# Editing a nanobody against an Acinetobacter Arm domain

The starting design is a 116-residue nanobody with no reliably modelled position on its target, an Arm DNA-binding domain-containing protein from Acinetobacter. Every structure and every shift in binding here comes from computation, not measurement.

Target: MAKQSNKLTAKTVKNLEFDENKSNKYSDGGGLYLFTHKNGSKYWRMDYRRPITQKRNTLALGTYPQITLEQARIKRDEVKKM

Starting nanobody: QVQLVESGGGLVQPRGSLRLSCAASGFDIGGLIISWYRQAPGKEREMVSTIDLLEDETNYSDSVKGRFTISRDNAKNTVYLHMNSLKPEDTAVYYCNANLYLDGPWGQGTQVTVSS

A model of the two together, with the target as the first chain:
């Protein structure tokens, strides 16, 4: 069964802005999401399960646009292989 | 290049207090998750406290809850661990860590020794 991933587009990520009426978390799938902050910055985050302890954890993958959507996806996929 | 530097450790008497600092250079800590860990000789490294700098959420292990407080100073790009009511079992090397991909960055650690 195919997973729902890669849901965002580069255009969407560029144009997303903070909105006080929303969660400001925009999922790409596979635990990866973009967080739009009221300070105007956009942060890549990922929820994952640690491979040894199986505890859930959150990673900060970097800040858009220094980390692009494609780079964030590469980091997500590398974390999931671990 | 990113770097975290721990400082503020030392020798202190039981029931004393210390403030540890985790200063970042080469990157802005905003949007990160910063954690304090400690490791005593012969023991596993254990989480002490965590702050999510994006959502302003803090967490503490049961062994330090009520005695330790984690805080931030964005102007100084620094996270602090305020340790009160110190006990001999708090003796360890304390490390701060940014929860970034590729295990980075880790500091060198700062020794805290609690003895009379």

Residues are numbered sequentially along each chain, without an antibody numbering scheme. Each round makes changes to the working design, the best binder so far, mainly in its three binding loops, CDR1 to CDR3.

## Round 1: G30K, G31A and Y101W

Which way do G30K, G31A and Y101W shift predicted affinity? Neither way; it stays about level.

Two flexible CDR1 glycines gain side chains, and a CDR3 ring grows larger. The binder still finds no settled position, and the starting sequence remains the working design.

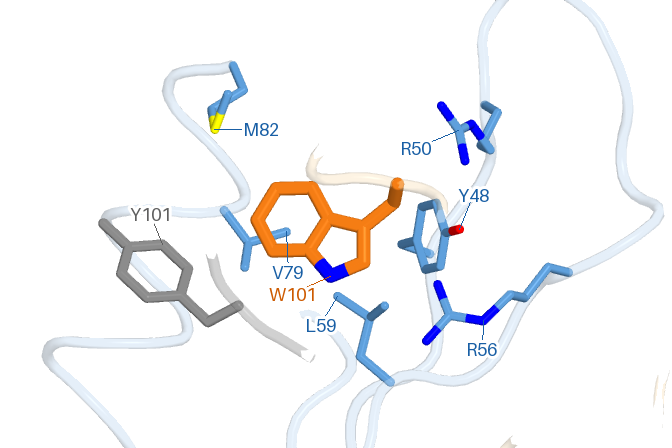
Y101W near target Y48, V79 and M82, with the old side chain gray, the new one orange and target residues blue. Here and below, any dashes link polar atoms that lie close in one sampled model; some don't hold up in repeat predictions, and the text doesn't count them.

## Round 2: Y101R

Is Y101R a favourable change? No, binding is predicted to weaken.

A long, positive side chain replaces the CDR3 ring. Neither version docks reliably, so contacts cannot explain the drop. Tyrosine stays.

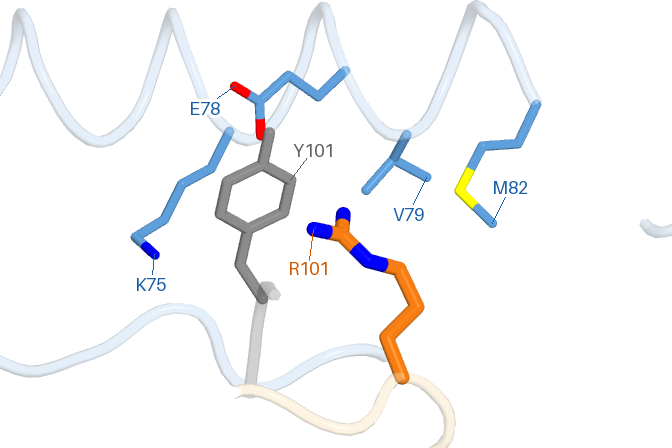
Y101R with target K75, E78, V79 and M82.

## Round 3: N99Y

What's the verdict on N99Y? Unfavourable, with weaker modelled binding.

This swaps a small amide in CDR3 for a bulky aromatic. The pose remains uncertain, leaving the cause unclear, and the change is dropped.

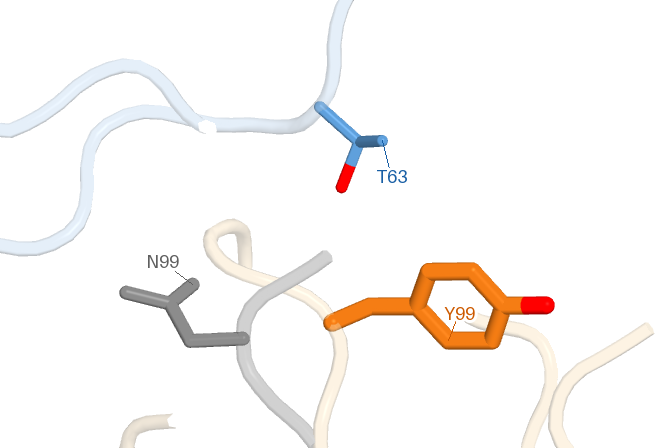
N99Y with target T63.

## Round 4: D52S

Up, down or flat after D52S? Down, in the prediction.

Serine removes a negative charge from CDR2. That could matter against a target rich in lysine and arginine, though there is no dependable pose to check. Aspartate is kept.

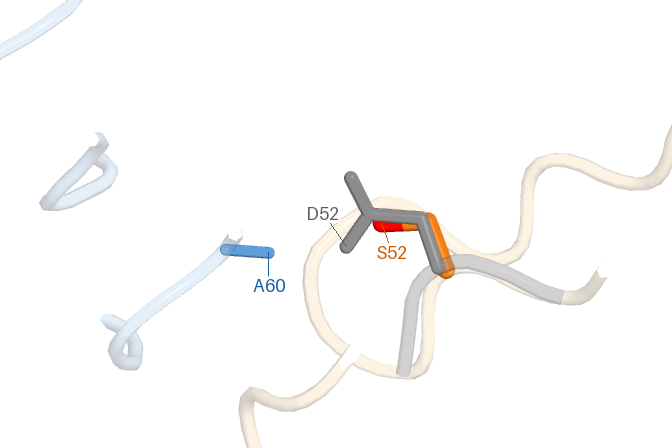
D52S with target A60.

## Round 5: N99Q and L100I

Suppose N99Q and L100I were present: would the binder be poorer? No, it is predicted to be better, and both changes enter the working design.

A defined pose now emerges. In CDR3, Q99 rests against target L59, while I100 grazes target A60. Glutamine's extra carbon may help it reach this strand, but the two changes cannot be credited separately.

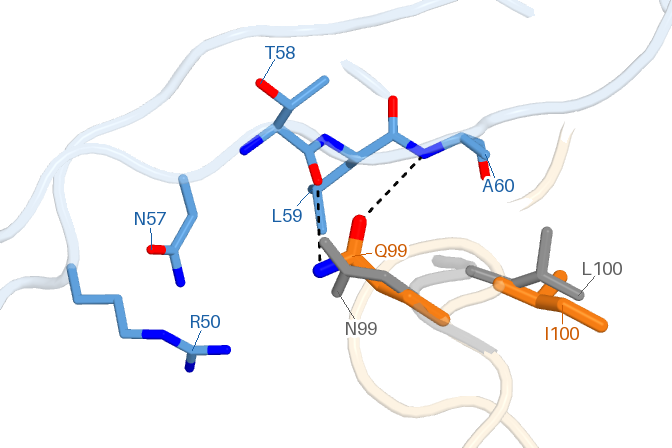
N99Q and L100I beside the target's N57 to A60.

## Round 6: G31L and Y101V

Is binding better after G31L and Y101V, or not? It is predicted to be far worse, and neither is kept.

The binder's G31 had made a backbone hydrogen bond to target R45. Its Y101 had bonded backbone to backbone with target A60, lain against L61, K75 and E78, and hydrogen-bonded to E78. The variant has no stable placement. Leucine may crowd a spot suited to glycine, though valine could also contribute.

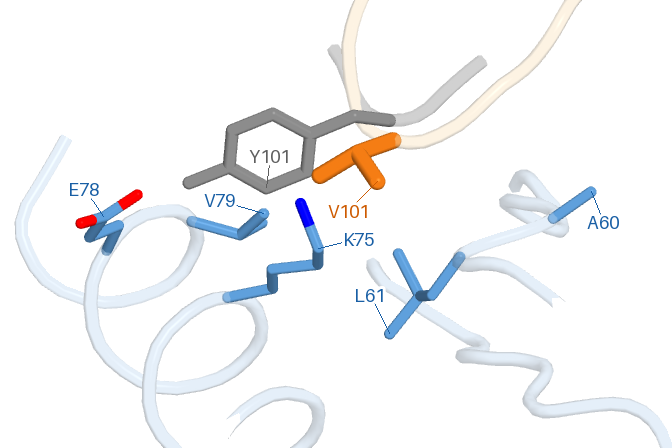
Y101V with target A60, L61, K75 and E78.

## Round 7: Y101S

In which direction does Y101S move affinity? It is likely unchanged, so the working design keeps tyrosine.

Serine gives up the tyrosine's contacts and only brushes target L59. Binder Q99 leaves L59 and takes over the backbone bond with target A60, while binder L102 gains contact with target Y48. CDR3 seems able to compensate for losing the ring.

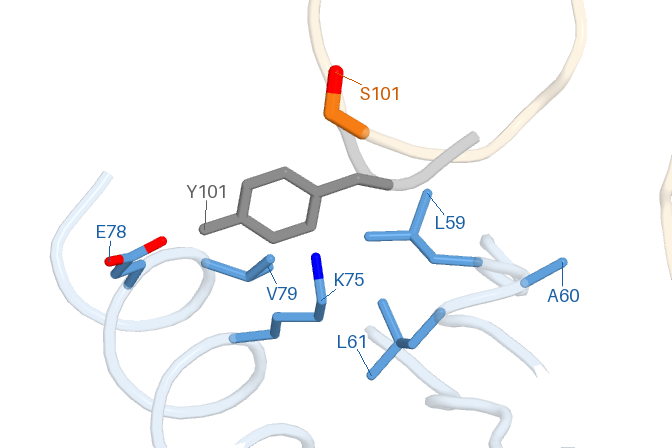
Y101S with target L59, A60, K75 and E78.

## Round 8: G30I, I33N and Q99L

Would you call G30I, I33N and Q99L favourable? They are predicted to be neutral together, and the set is not adopted.

Binder position 30 goes from skimming target Y43 to leaning on H37. L99 touches target N57 instead of L59 and bonds to the A60 backbone. However, polar N33 loosens isoleucine's hold on target R45 and T58, and binder L102 loses target V79. Gains and losses may cancel.

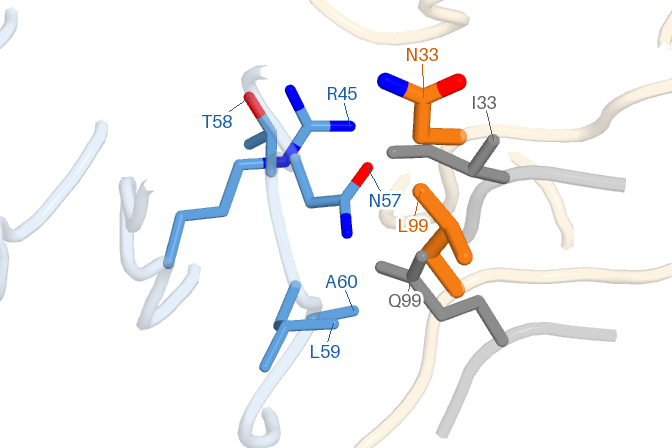
Q99L and I33N with target R45, N57, T58 and A60.

## Round 9: E55Q and I100D

What's the verdict on E55Q and I100D? Strongly unfavourable in the model, so both are discarded.

In CDR2, E55 had formed a salt bridge with target K25 and packed against F35. Neutral glutamine cannot keep that charge pairing. Meanwhile, aspartate puts a charge where binder I100 had lightly met target A60. Either could explain why the pose becomes uncertain.

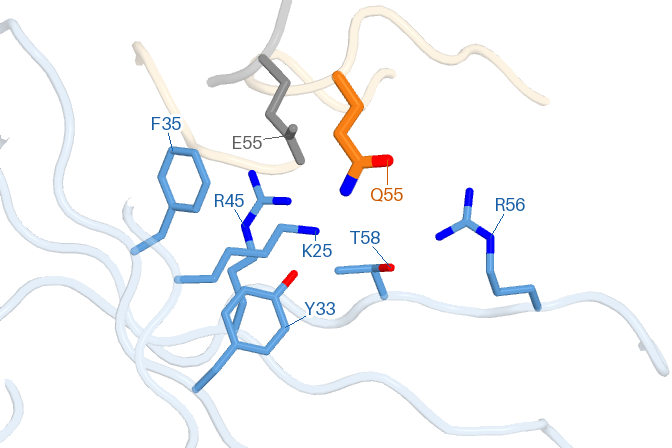
E55Q with target K25, F35 and R45.

## Round 10: G31E, L32W and Q99H

Up, down or flat with G31E, L32W and Q99H? Sharply down, by prediction, and none is retained.

Previously, the binder's G31 bonded to target R45, its L32 grazed R45 and A60, and its Q99 lay on L59. Now no clear pose remains. Enlarging two adjacent CDR1 residues may crowd the target's strands, but the histidine's part is unknown.

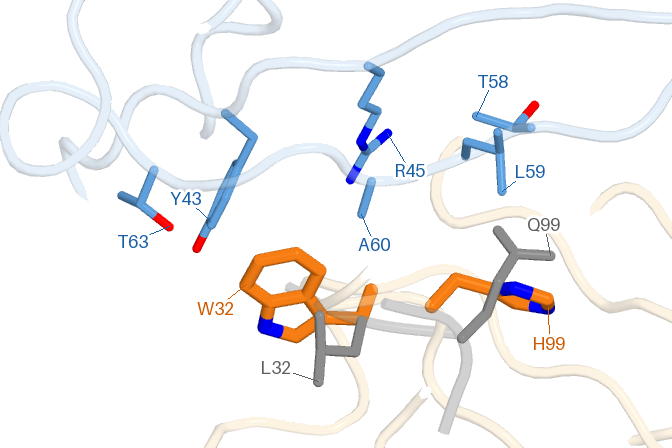
Q99H and L32W with target R45, L59 and A60.

## Round 11: D52E

Would D52E make this a poorer binder? Yes, a much poorer one in the prediction, so aspartate stays.

Binder D52 forms a salt bridge with target R45. Glutamate keeps the charge and adds just one carbon, yet the binder loses its defined position. Together with the serine result, this suggests that the site needs both the charge and the right reach.

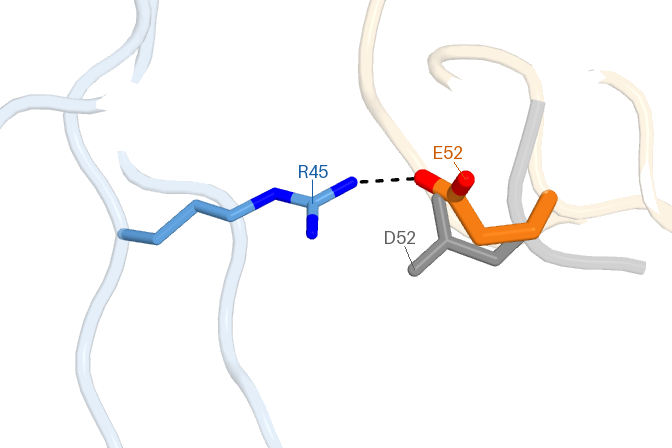
D52E with target R45.

## Round 12: G30I

Is binding better with G30I alone? Better, yes, as modelled, and it joins the working design.

Glycine had only skimmed target Y43, whereas isoleucine offers a nonpolar surface to target H37. Binder Q99 also gains a backbone bond with target A60. The benefit here suggests that the accompanying changes in round 8 offset it.

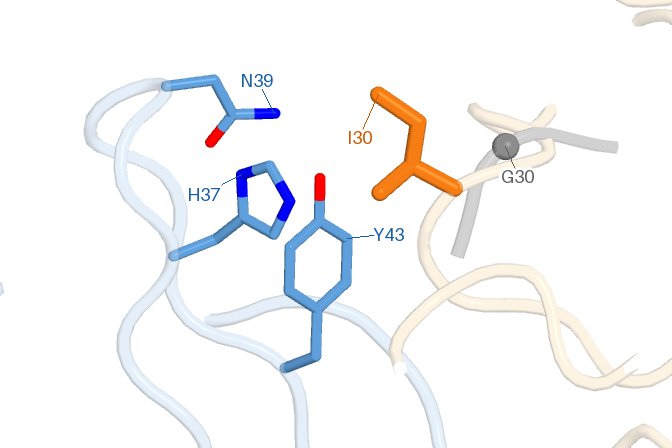
G30I with target H37, N39 and Y43.

## Round 13: F27W and G31R

Which way do F27W and G31R push affinity? Steeply downward, the model says, and both are left behind.

Binder F27 had only slight contact with target T63, while G31 supplied its backbone bond to R45. The variant no longer docks convincingly. Arginine brings bulk and a like charge near target R45, a plausible problem, though tryptophan may also disturb CDR1.

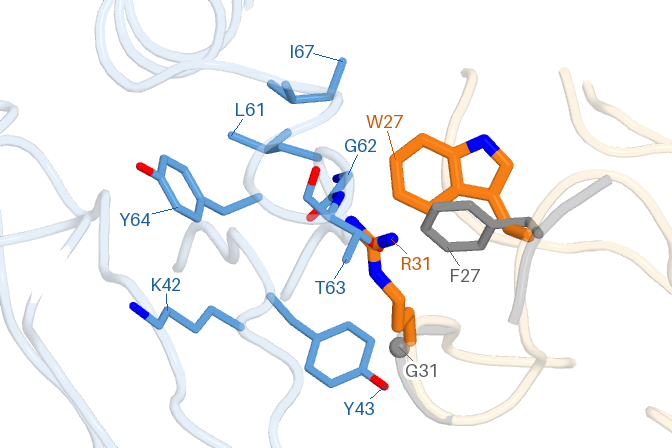
G31R and F27W with target K42, Y43 and T63.

## Round 14: L32V and L53D

Are L32V and L53D favourable? Yes, predicted binding improves, and both carry forward.

V32 grazes target R45 and A60 just as leucine did. In CDR2, L53 had no consistent partner, while D53 lightly touches target H37 and R45. Elsewhere, binder D56 gains a salt bridge with target K38, and binder Q99 bonds to the target's T58 backbone. The binder's I30 loses its packing on H37, and its I33 on R45.

Extra negative charge may suit this basic surface, but the new bonds lie away from the changed residues, and neither change is tested alone.

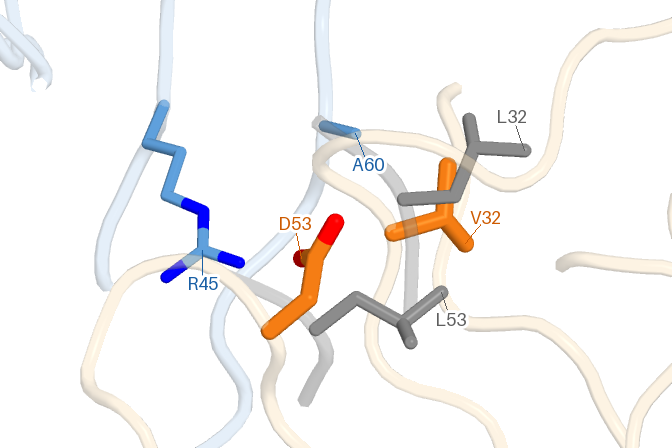
L32V and L53D with target R45 and A60.

## Round 15: G31N

What's the verdict on G31N? Unfavourable; binding is expected to weaken, so glycine stays.

Asparagine preserves the backbone bond to target R45, adds another hydrogen bond to it and nestles against Y43. But binder E55 loses target F35, and binder D56 loses its bridge to K38. Making room for the side chain may pull CDR2 out of place, outweighing the local gains.

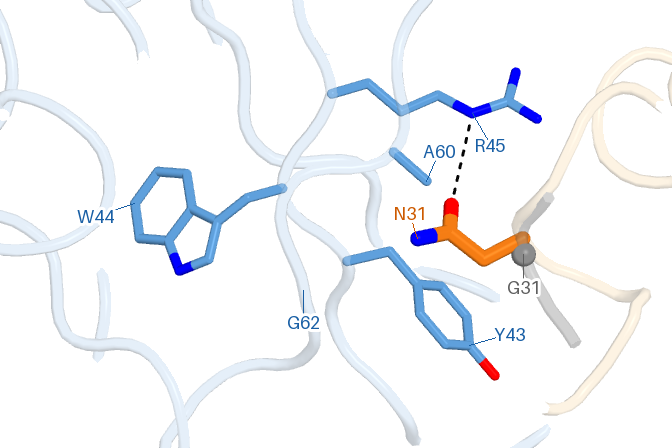
G31N with target Y43, R45 and A60.

## Round 16: D53R and L54Q

Up, down or flat after D53R and L54Q? Far down, as computed, and the pair is rejected.

Binder L54 had sat against target F35, H37, Y43 and R45, a largely aromatic patch well suited to leucine. Glutamine makes that side chain polar, while arginine reverses the charge at binder position 53, near target R45. Both are plausible reasons why no reliable pose survives.

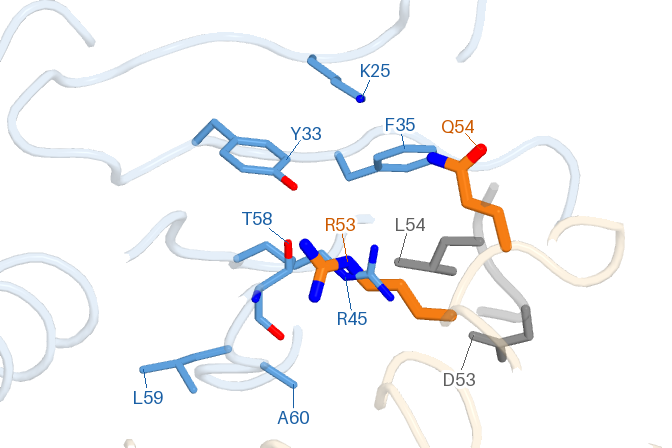
L54Q and D53R with target K25, F35 and R45.

## Round 17: D28T, Y101K and L102V

Suppose D28T, Y101K and L102V were present: would binding suffer? No, it is predicted to improve, and all three enter the working design.

Binder position 28 has no steady contact before or after. K101 surrenders tyrosine's bonds and packing around target A60, L61, K75, E78 and V79, and merely brushes L59. V102 keeps leucine's contacts with target V79 and M82, adding Y48 and a backbone bond to R50. A better seat for V102 may drive the gain, though no variant isolates it.

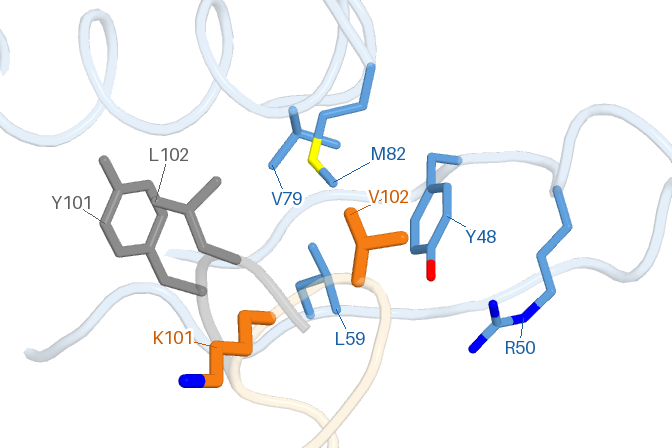
L102V and Y101K with target Y48, R50, V79 and M82.

## Round 18: D52G and D53Y

Is binding better after D52G and D53Y, or not? It is much worse in the prediction, so both aspartates remain.

Glycine removes binder D52's salt bridge with target R45, and tyrosine adds bulk where D53 had grazed target H37 and R45. The pose becomes unreliable. This fits the other losses at position 52, although tyrosine may share the blame.

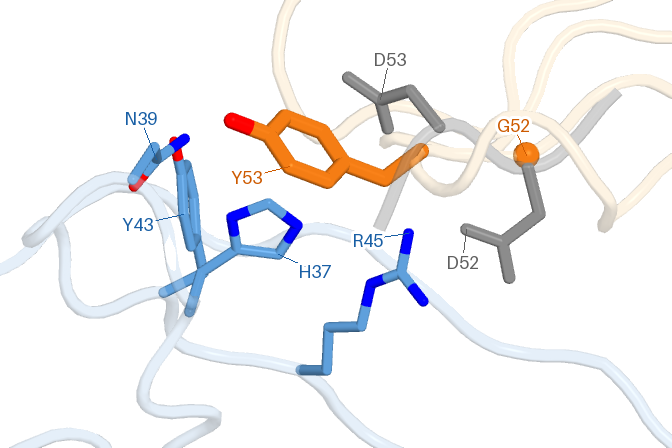
D53Y and D52G with target H37, Y43 and R45.

## Round 19: I33P and D53E

In which direction do I33P and D53E shift affinity? Neither; predicted binding is about the same, and the working design stands.

Proline keeps isoleucine's packing on target R45 but loses T58. E53 still skims target H37, though no longer R45. Side-chain length seems less critical at binder position 53 than at 52, perhaps because it holds no salt bridge.

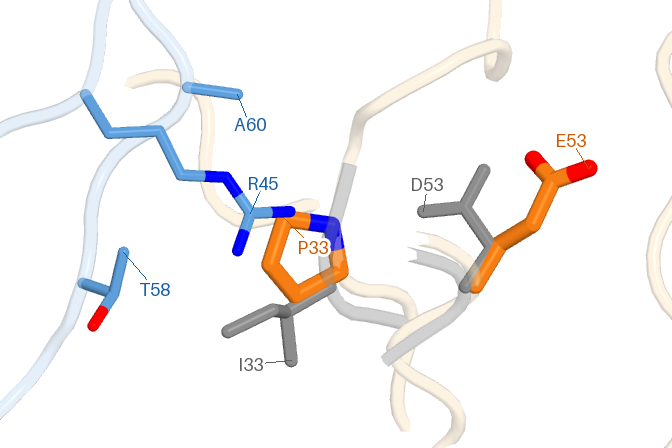
I33P and D53E with target R45, T58 and A60.

## The final design

The best design overall comes from round 17 and carries D28T, G30I, L32V, L53D, N99Q, L100I, Y101K and L102V. It is predicted to bind far better than the start, with moderate confidence in the modelled interface.

Final nanobody: QVQLVESGGGLVQPRGSLRLSCAASGFTIIGVIISWYRQAPGKEREMVSTIDDLEDETNYSDSVKGRFTISRDNAKNTVYLHMNSLKPEDTAVYYCNAQIKVDGPWGQGTQVTVSS

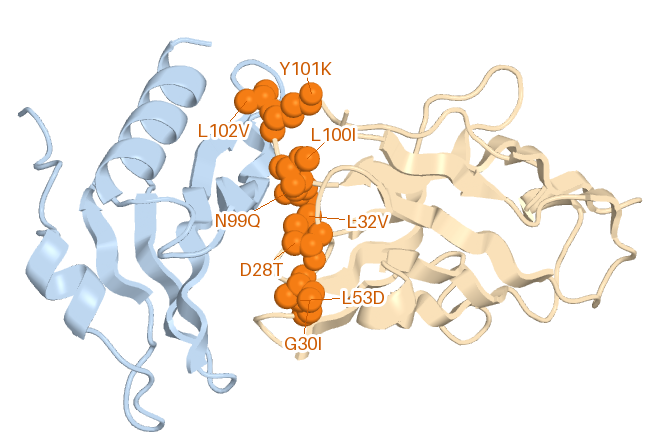
The final complex, with the target pale blue, the binder pale orange and side chains that differ from the start as orange spheres.

## What this target wants from a binder

The predictions favour an acidic CDR2 around a hydrophobic residue. Binder D52, E55 and D56 pair with target R45, K25 and K38, respectively, while binder L54 covers target F35, H37, Y43 and R45. Position 52 prefers aspartate over even glutamate, whereas 53 appears to accept either.

In CDR1, they favour glycine at 31, its backbone bonded to target R45, among branched nonpolar residues. In the final model, binder I30 meets target Y43, V32 meets A60, and I33 meets R45 and T58.

In CDR3, the favoured arrangement has Q99 bonding to the backbone of target T58 and A60, and compact, nonpolar V102 against target Y48, V79 and M82, with a backbone bond to R50. Position 101 needs no aromatic ring.

The predictions argue against replacing binder D52 or putting a sizeable side chain at 31. More tentatively, since these changes came in pairs, they discourage a large residue at 53, a polar one at 54, loss of charge at 55 and an acid at 100.